# Fitting a minibinder to Rhodovulum NADH dehydrogenase

How can a small protein grip a surface that mixes greasy side chains, charges and exposed backbone? Covering nonpolar groups releases water, but burying polar ones is costly unless they find new partners. This site on NADH dehydrogenase from Rhodovulum poses that problem to a 79-residue binder.

Target sequence: MLRILALALSLAISACDSPGPDYAGIPPVRVEVDGSTFAVRRKGLEAQAIRLNREYRKGAMLRAFRAIETATGCAIRPDTLSGDPAMAYARLTCSGP

Starting binder: ENYDYEMEEAIIDKNGTVTKVVNGITVTVTRKDGDITVKADKPIKSVTVKREDEDDTAFYVVIIFEGKAAIIFFEYEDN

All structures and binding effects here come from computation, not experiment. Each round makes swaps in the parent sequence, the best binder so far, and they are kept only if predicted binding improves.

## The rim and the helix at target M61

Problem 1. Is the effect of E1Q, K50N and Y60V on predicted affinity enhancing, neutral or detrimental?

Solution. About neutral, so the parent sequence stays. Binder residue 1 gives up only a glancing contact, and N50 keeps the hydrogen bond to the target's L81 backbone. V60 loses most of tyrosine's packing on target M61 and L81, but binder F73 now reaches L81, perhaps compensating.

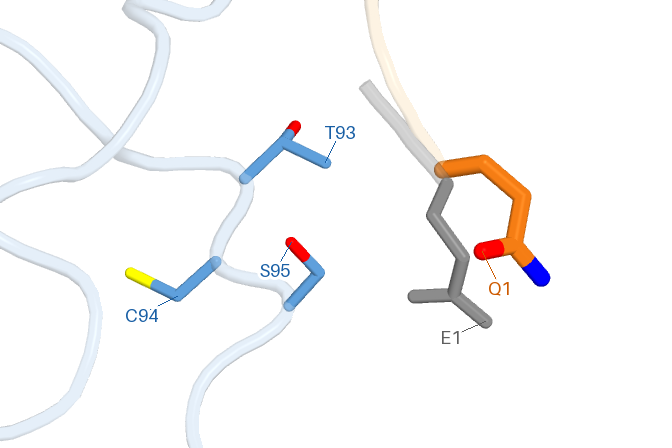
E1Q near target T93, C94 and S95, with the old side chain gray, the new one orange and target residues blue. Each close-up shows one of several predicted models, with close polar atoms joined by dashes; the text counts only contacts that most of the models share.

Problem 2. Following E9H, F73H and E75D, how does the binder compare with the parent sequence?

Solution. It is predicted to bind worse. H9 and D75 gain hydrogen bonds to the target's G59 backbone, but H9 leaves target L62, and H73 leaves both L62 and F65. The new bonds apparently cannot repay the lost nonpolar packing.

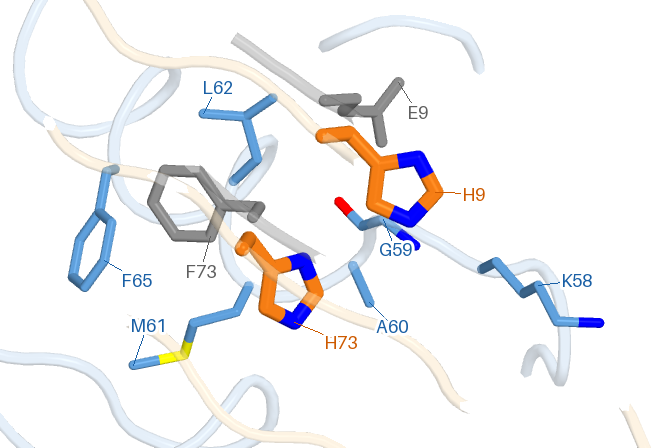
F73H and E9H beside target K58 through L62 and F65.

Problem 3. What verdict would you give Y3H and F73Y?

Solution. Unfavourable; predicted binding goes down. H3 lets go of target P78. Y73 trades target M61, L62 and F65 for K58 and G59, hydrogen bonding to the latter's backbone. Its hydroxyl may draw the ring off the greasy patch.

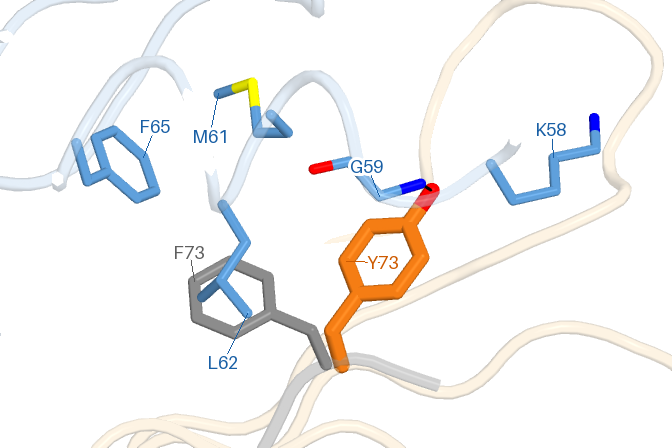
F73Y with target K58, G59, M61, L62 and F65.

Problem 4. How does predicted affinity change with E1A and E75Y?

Solution. It rises, and this variant becomes the parent sequence. Glutamate 75 on binder strand 7 packs against target K58, whereas tyrosine covers G59 too. Glycine leaves backbone exposed for a flat ring to lie on. A1 makes no lasting contact, so Y75 is the likelier contributor.

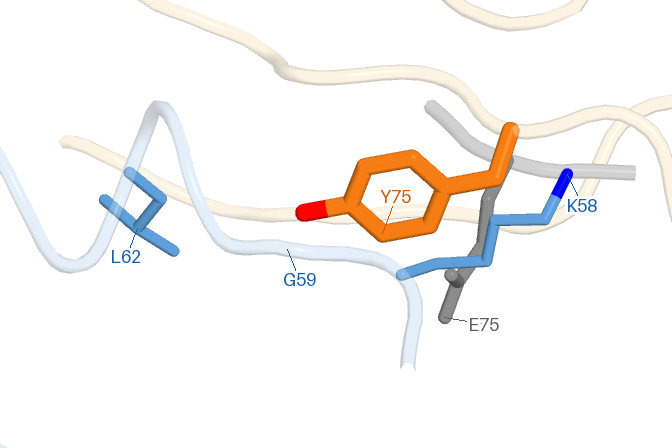
E75Y beside target K58, G59 and L62.

Problem 5. Does the N2H, E9L, F73W variant retain, exceed or fall short of the parent sequence's binding?

Solution. It exceeds it in the prediction, and all three swaps carry forward. L9, on strand 1, replaces a charge beside target L62 and also reaches G59. W73 keeps target M61, L62 and F65 and adds L81, while H2 only grazes target S95. Broader nonpolar cover plausibly explains the gain.

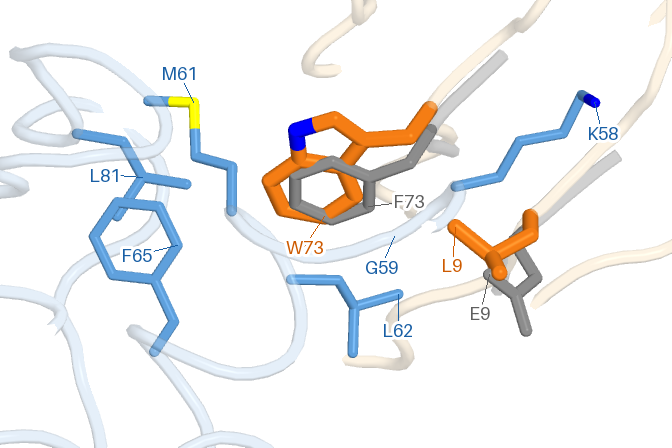
F73W and E9L with target G59, M61, L62, F65 and L81.

## Around target P78 and L81

Problem 6. How would you classify E52R, I71R and Y75M?

Solution. Strongly detrimental to predicted binding. In the parent sequence, E52 rests on target M61 and P85, I71 on P78 and L81, and Y75 on K58 and G59. The variant has no reliable placement, so burial of R71's charge is only a suspected cause.

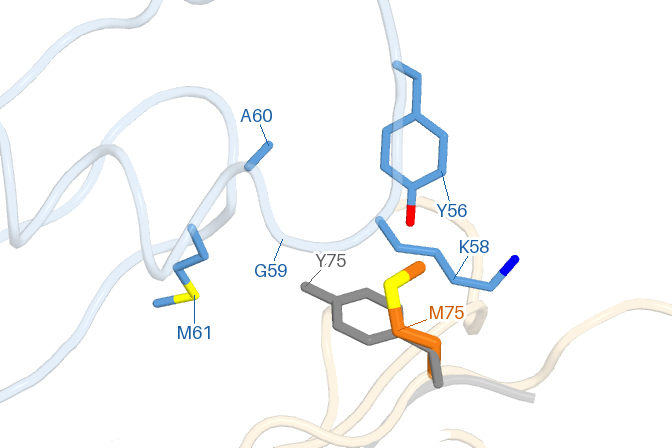
Y75M, laid onto the earlier design's pose, near target K58, G59 and M61.

Problem 7. After L9A and I71W, how does the binder compare?

Solution. It is expected to bind far worse. A9 no longer reaches target G59 or L62. W71 adds target F65 to P78 and L81, but binder Y75 loses its hydrogen bond to target G59, suggesting that the bulky ring disturbs the fit.

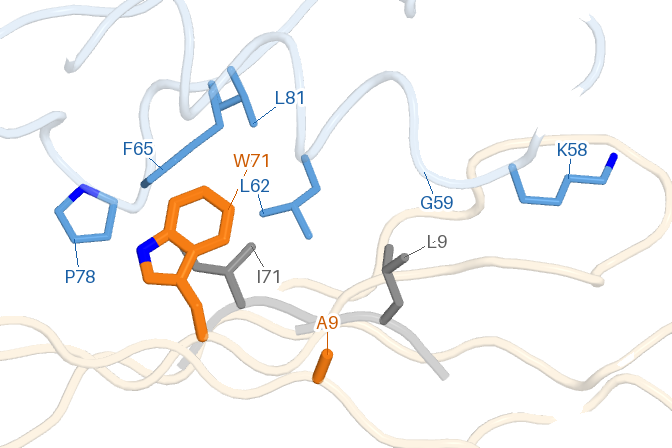
I71W and L9A with target G59, L62, F65, P78 and L81.

Problem 8. What is your verdict on Y3F, I71V and D78E?

Solution. Unfavourable; modelled binding drops. F3 keeps tyrosine's contacts with target R77 and P78. The shorter V71 only skims target P78 and L81, and binder E78 loses aspartate's salt bridge to target K58. Either loss could matter.

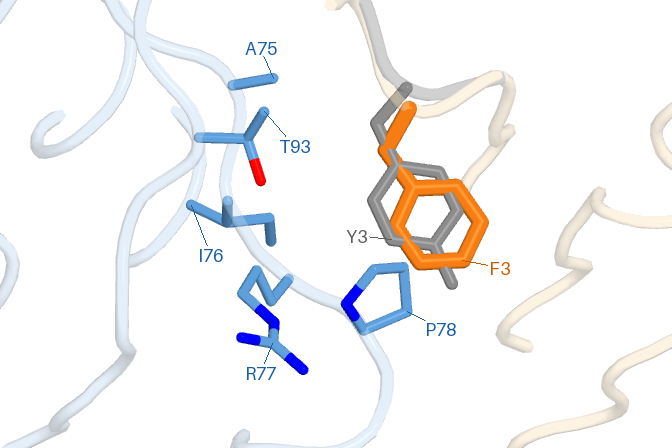
Y3F beside target I76, R77 and P78.

## From target K58 to the E69 side

Problem 9. What happens to predicted affinity with K50N and Y75E?

Solution. It falls sharply. N50 this time loses the bond to the target's L81 backbone. E75 keeps the hydrogen bond to target G59 but no longer packs there, and binder L9 leaves target L62. An opposite charge beside target K58 seems a poor substitute for a ring.

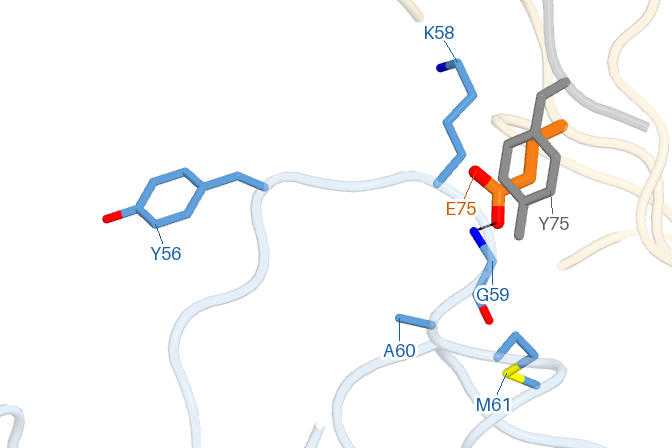
Y75E near target K58, G59 and M61.

Problem 10. Does the Y60R, W73F, Y75E variant match the parent sequence?

Solution. It falls short in the prediction. R60 exchanges target M61 for packing and a backbone hydrogen bond at L81. F73 cannot reach target L81, and E75 again uncovers G59. Reduced aromatic cover is a reasonable explanation.

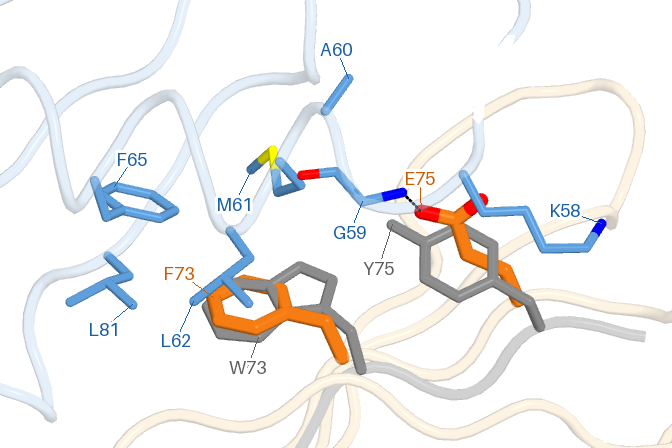
W73F and Y75E with target K58, G59, M61, F65 and L81.

Problem 11. Are H2N, Y5R and M7Y enhancing, neutral or detrimental?

Solution. Severely detrimental to computed binding, leaving no dependable pose. H2 is marginal, but the parent's Y5 hydrogen bonds to target E69 and the I76 backbone while packing on A75 and P78. M7 fits against target L62, F65, R66 and I76. Replacing either may undo strand 1's grip.

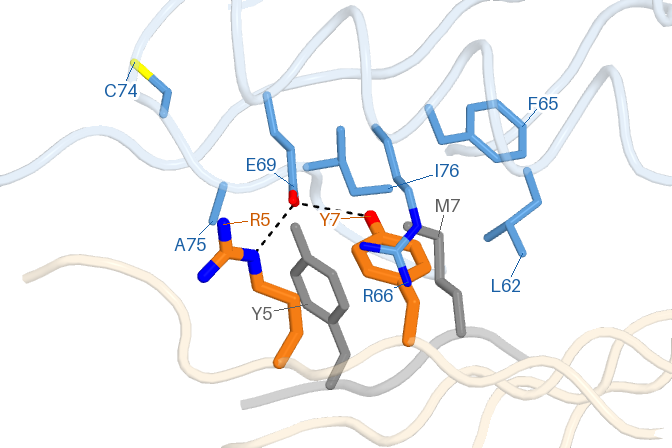
M7Y and Y5R with target F65, R66, E69 and I76.

Problem 12. Following E52I and W73V, where does the binder stand?

Solution. It is predicted to bind worse. I52 preserves the loop's contacts with target M61 and P85. V73 keeps only target L62, losing M61, F65 and L81, which points to the smaller side chain as the likely cost.

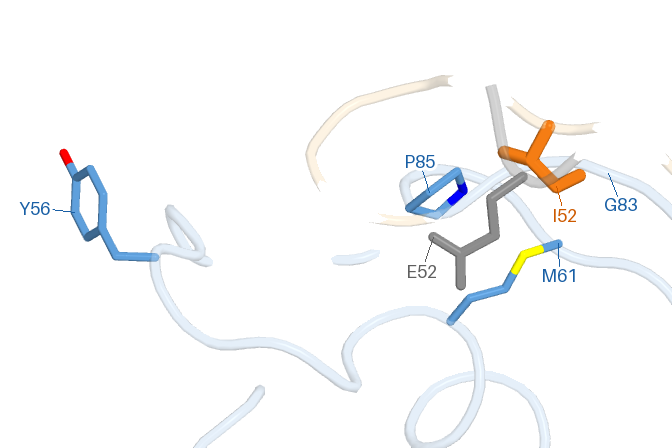
E52I beside target M61, G83 and P85.

Problem 13. How would you judge Y5D, E52D and Y75D?

Solution. Very unfavourable; predicted binding plunges and no pose is trustworthy. Short acids replace the rings that cover target P78 and G59, and the side chain resting on M61. D5 might also repel target E69.

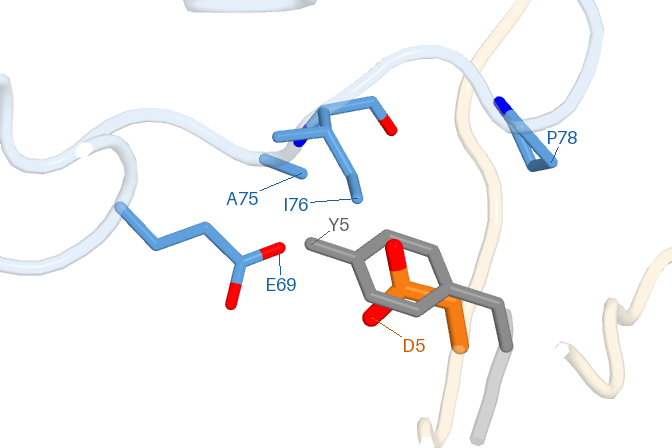
Y5D with target E69, A75, I76 and P78.

## The loops flanking the target helix

Problem 14. How does predicted affinity respond to E52D and I71V?

Solution. It falls steeply. Each swap removes just one carbon, yet D52 now only brushes target M61 and P85, and V71 only brushes P78 and L81. Reach appears to matter even when chemistry is conserved.

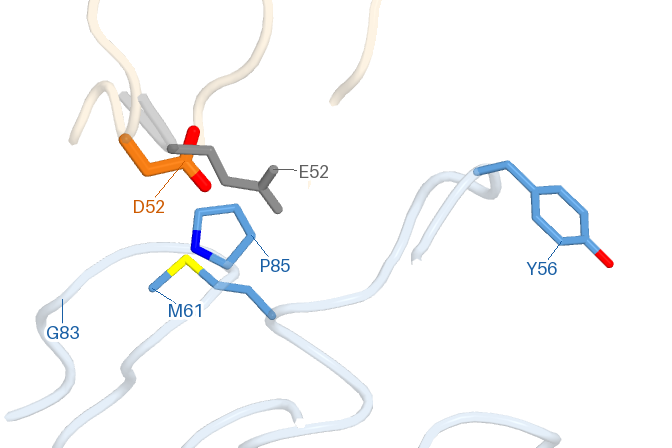
E52D near target M61, G83 and P85.

Problem 15. Does the Y3L, V62M, Y75E variant retain the parent sequence's binding?

Solution. It falls far short in the prediction. L3 keeps target P78 but loses R77, and E75 stops packing on target G59. Binder M62 adds target D79 to valine's contact with P78, apparently too little to offset two lost rings.

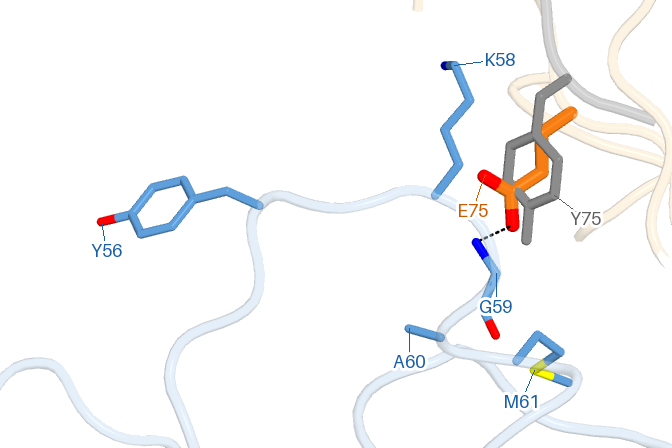
Y75E beside target K58, G59 and M61.

Problem 16. What effect do Y3F and L9E have?

Solution. A strongly detrimental one on predicted binding. F3 keeps target P78 but slips off R77. E9 loses target G59 and returns a charge to the side of L62, while binder W73 loses target M61. The nonpolar patch probably suffers, though neither swap is tested alone.

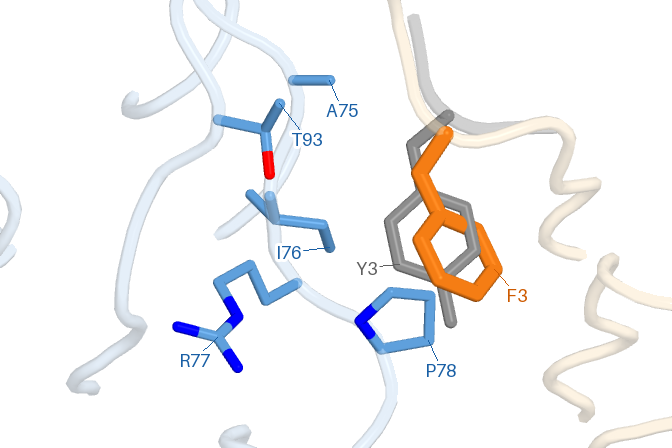
Y3F near target R77 and P78.

Problem 17. With Y5L, M7F and I71L, how does the binder compare?

Solution. It is expected to bind far worse, with no convincing pose. All three replacements are hydrophobic, but L5 cannot make tyrosine's bonds to target E69 and I76, and F7 and L71 present different shapes near F65 and P78. Greasiness alone seems insufficient.

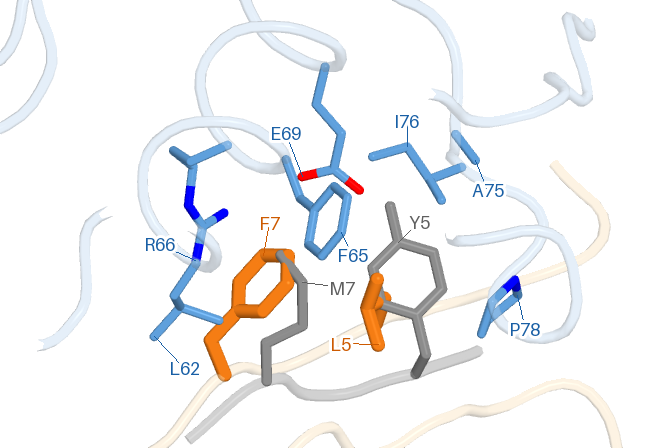
M7F and Y5L with target F65, E69, I76 and P78.

Problem 18. What verdict do A1G, Y5D and Y75E earn?

Solution. Very unfavourable; modelled binding collapses, and the placement is uncertain. A1 hardly meets the target, so the likelier cause is losing the tyrosines that lie against target E69 and G59.

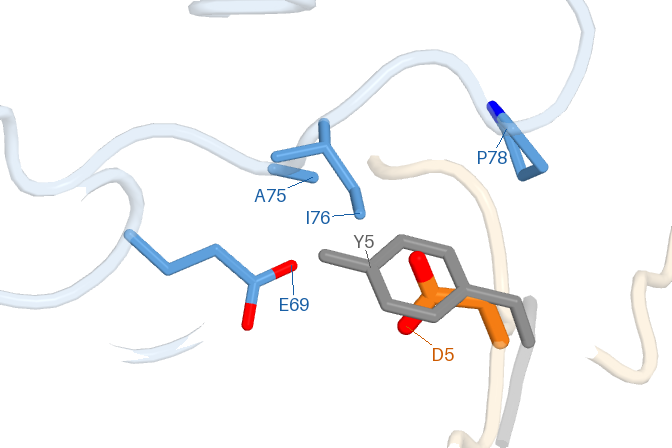
Y5D beside target E69, I76 and P78.

Problem 19. Which way does predicted affinity move with E52W and A69N?

Solution. It falls. W52 adds target D84 to M61 and P85, but binder N69 loses alanine's contact with target P78. The binder shifts, pulling L9 off target L62 and I71 off P78. Either swap could drive that movement.

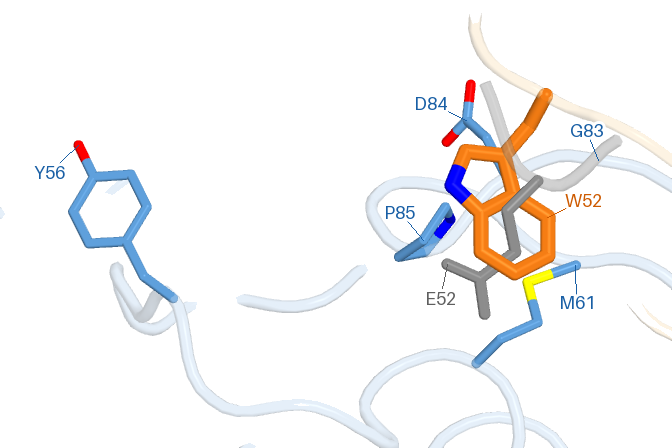
E52W with target M61, D84 and P85.

## The whole interface

The best design comes from round 5 and carries E1A, N2H, E9L, F73W and E75Y. It has a confidently modelled interface and is predicted to bind far better than the start.

Final binder: AHYDYEMELAIIDKNGTVTKVVNGITVTVTRKDGDITVKADKPIKSVTVKREDEDDTAFYVVIIFEGKAAIIWFYYEDN

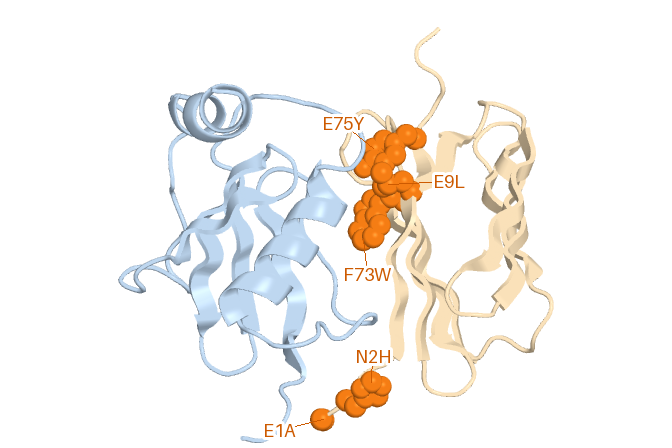
The final complex, target pale blue and binder pale orange, with side chains that differ from the start as orange spheres.

Because the swaps come in groups, each position's role is inferred. The predictions favor broad nonpolar cover from target G59 to F65, supplied by binder tryptophan 73, leucine 9 and flexible methionine 7. They favor tyrosine at both flanks, with Y75 over target K58 and G59, and Y5 bonding to target E69 and I76.

Around target P78, they favor an aromatic ring at binder position 3, a small alanine at 69 and isoleucine's particular shape at 71. Binder E52 supplies reach toward target M61, and D78 pairs with target K58. Avoid acids at binder positions 5, 9 and 75, shorter side chains at 52, 71 and 73, and hydrogen bonds bought at the expense of nonpolar packing.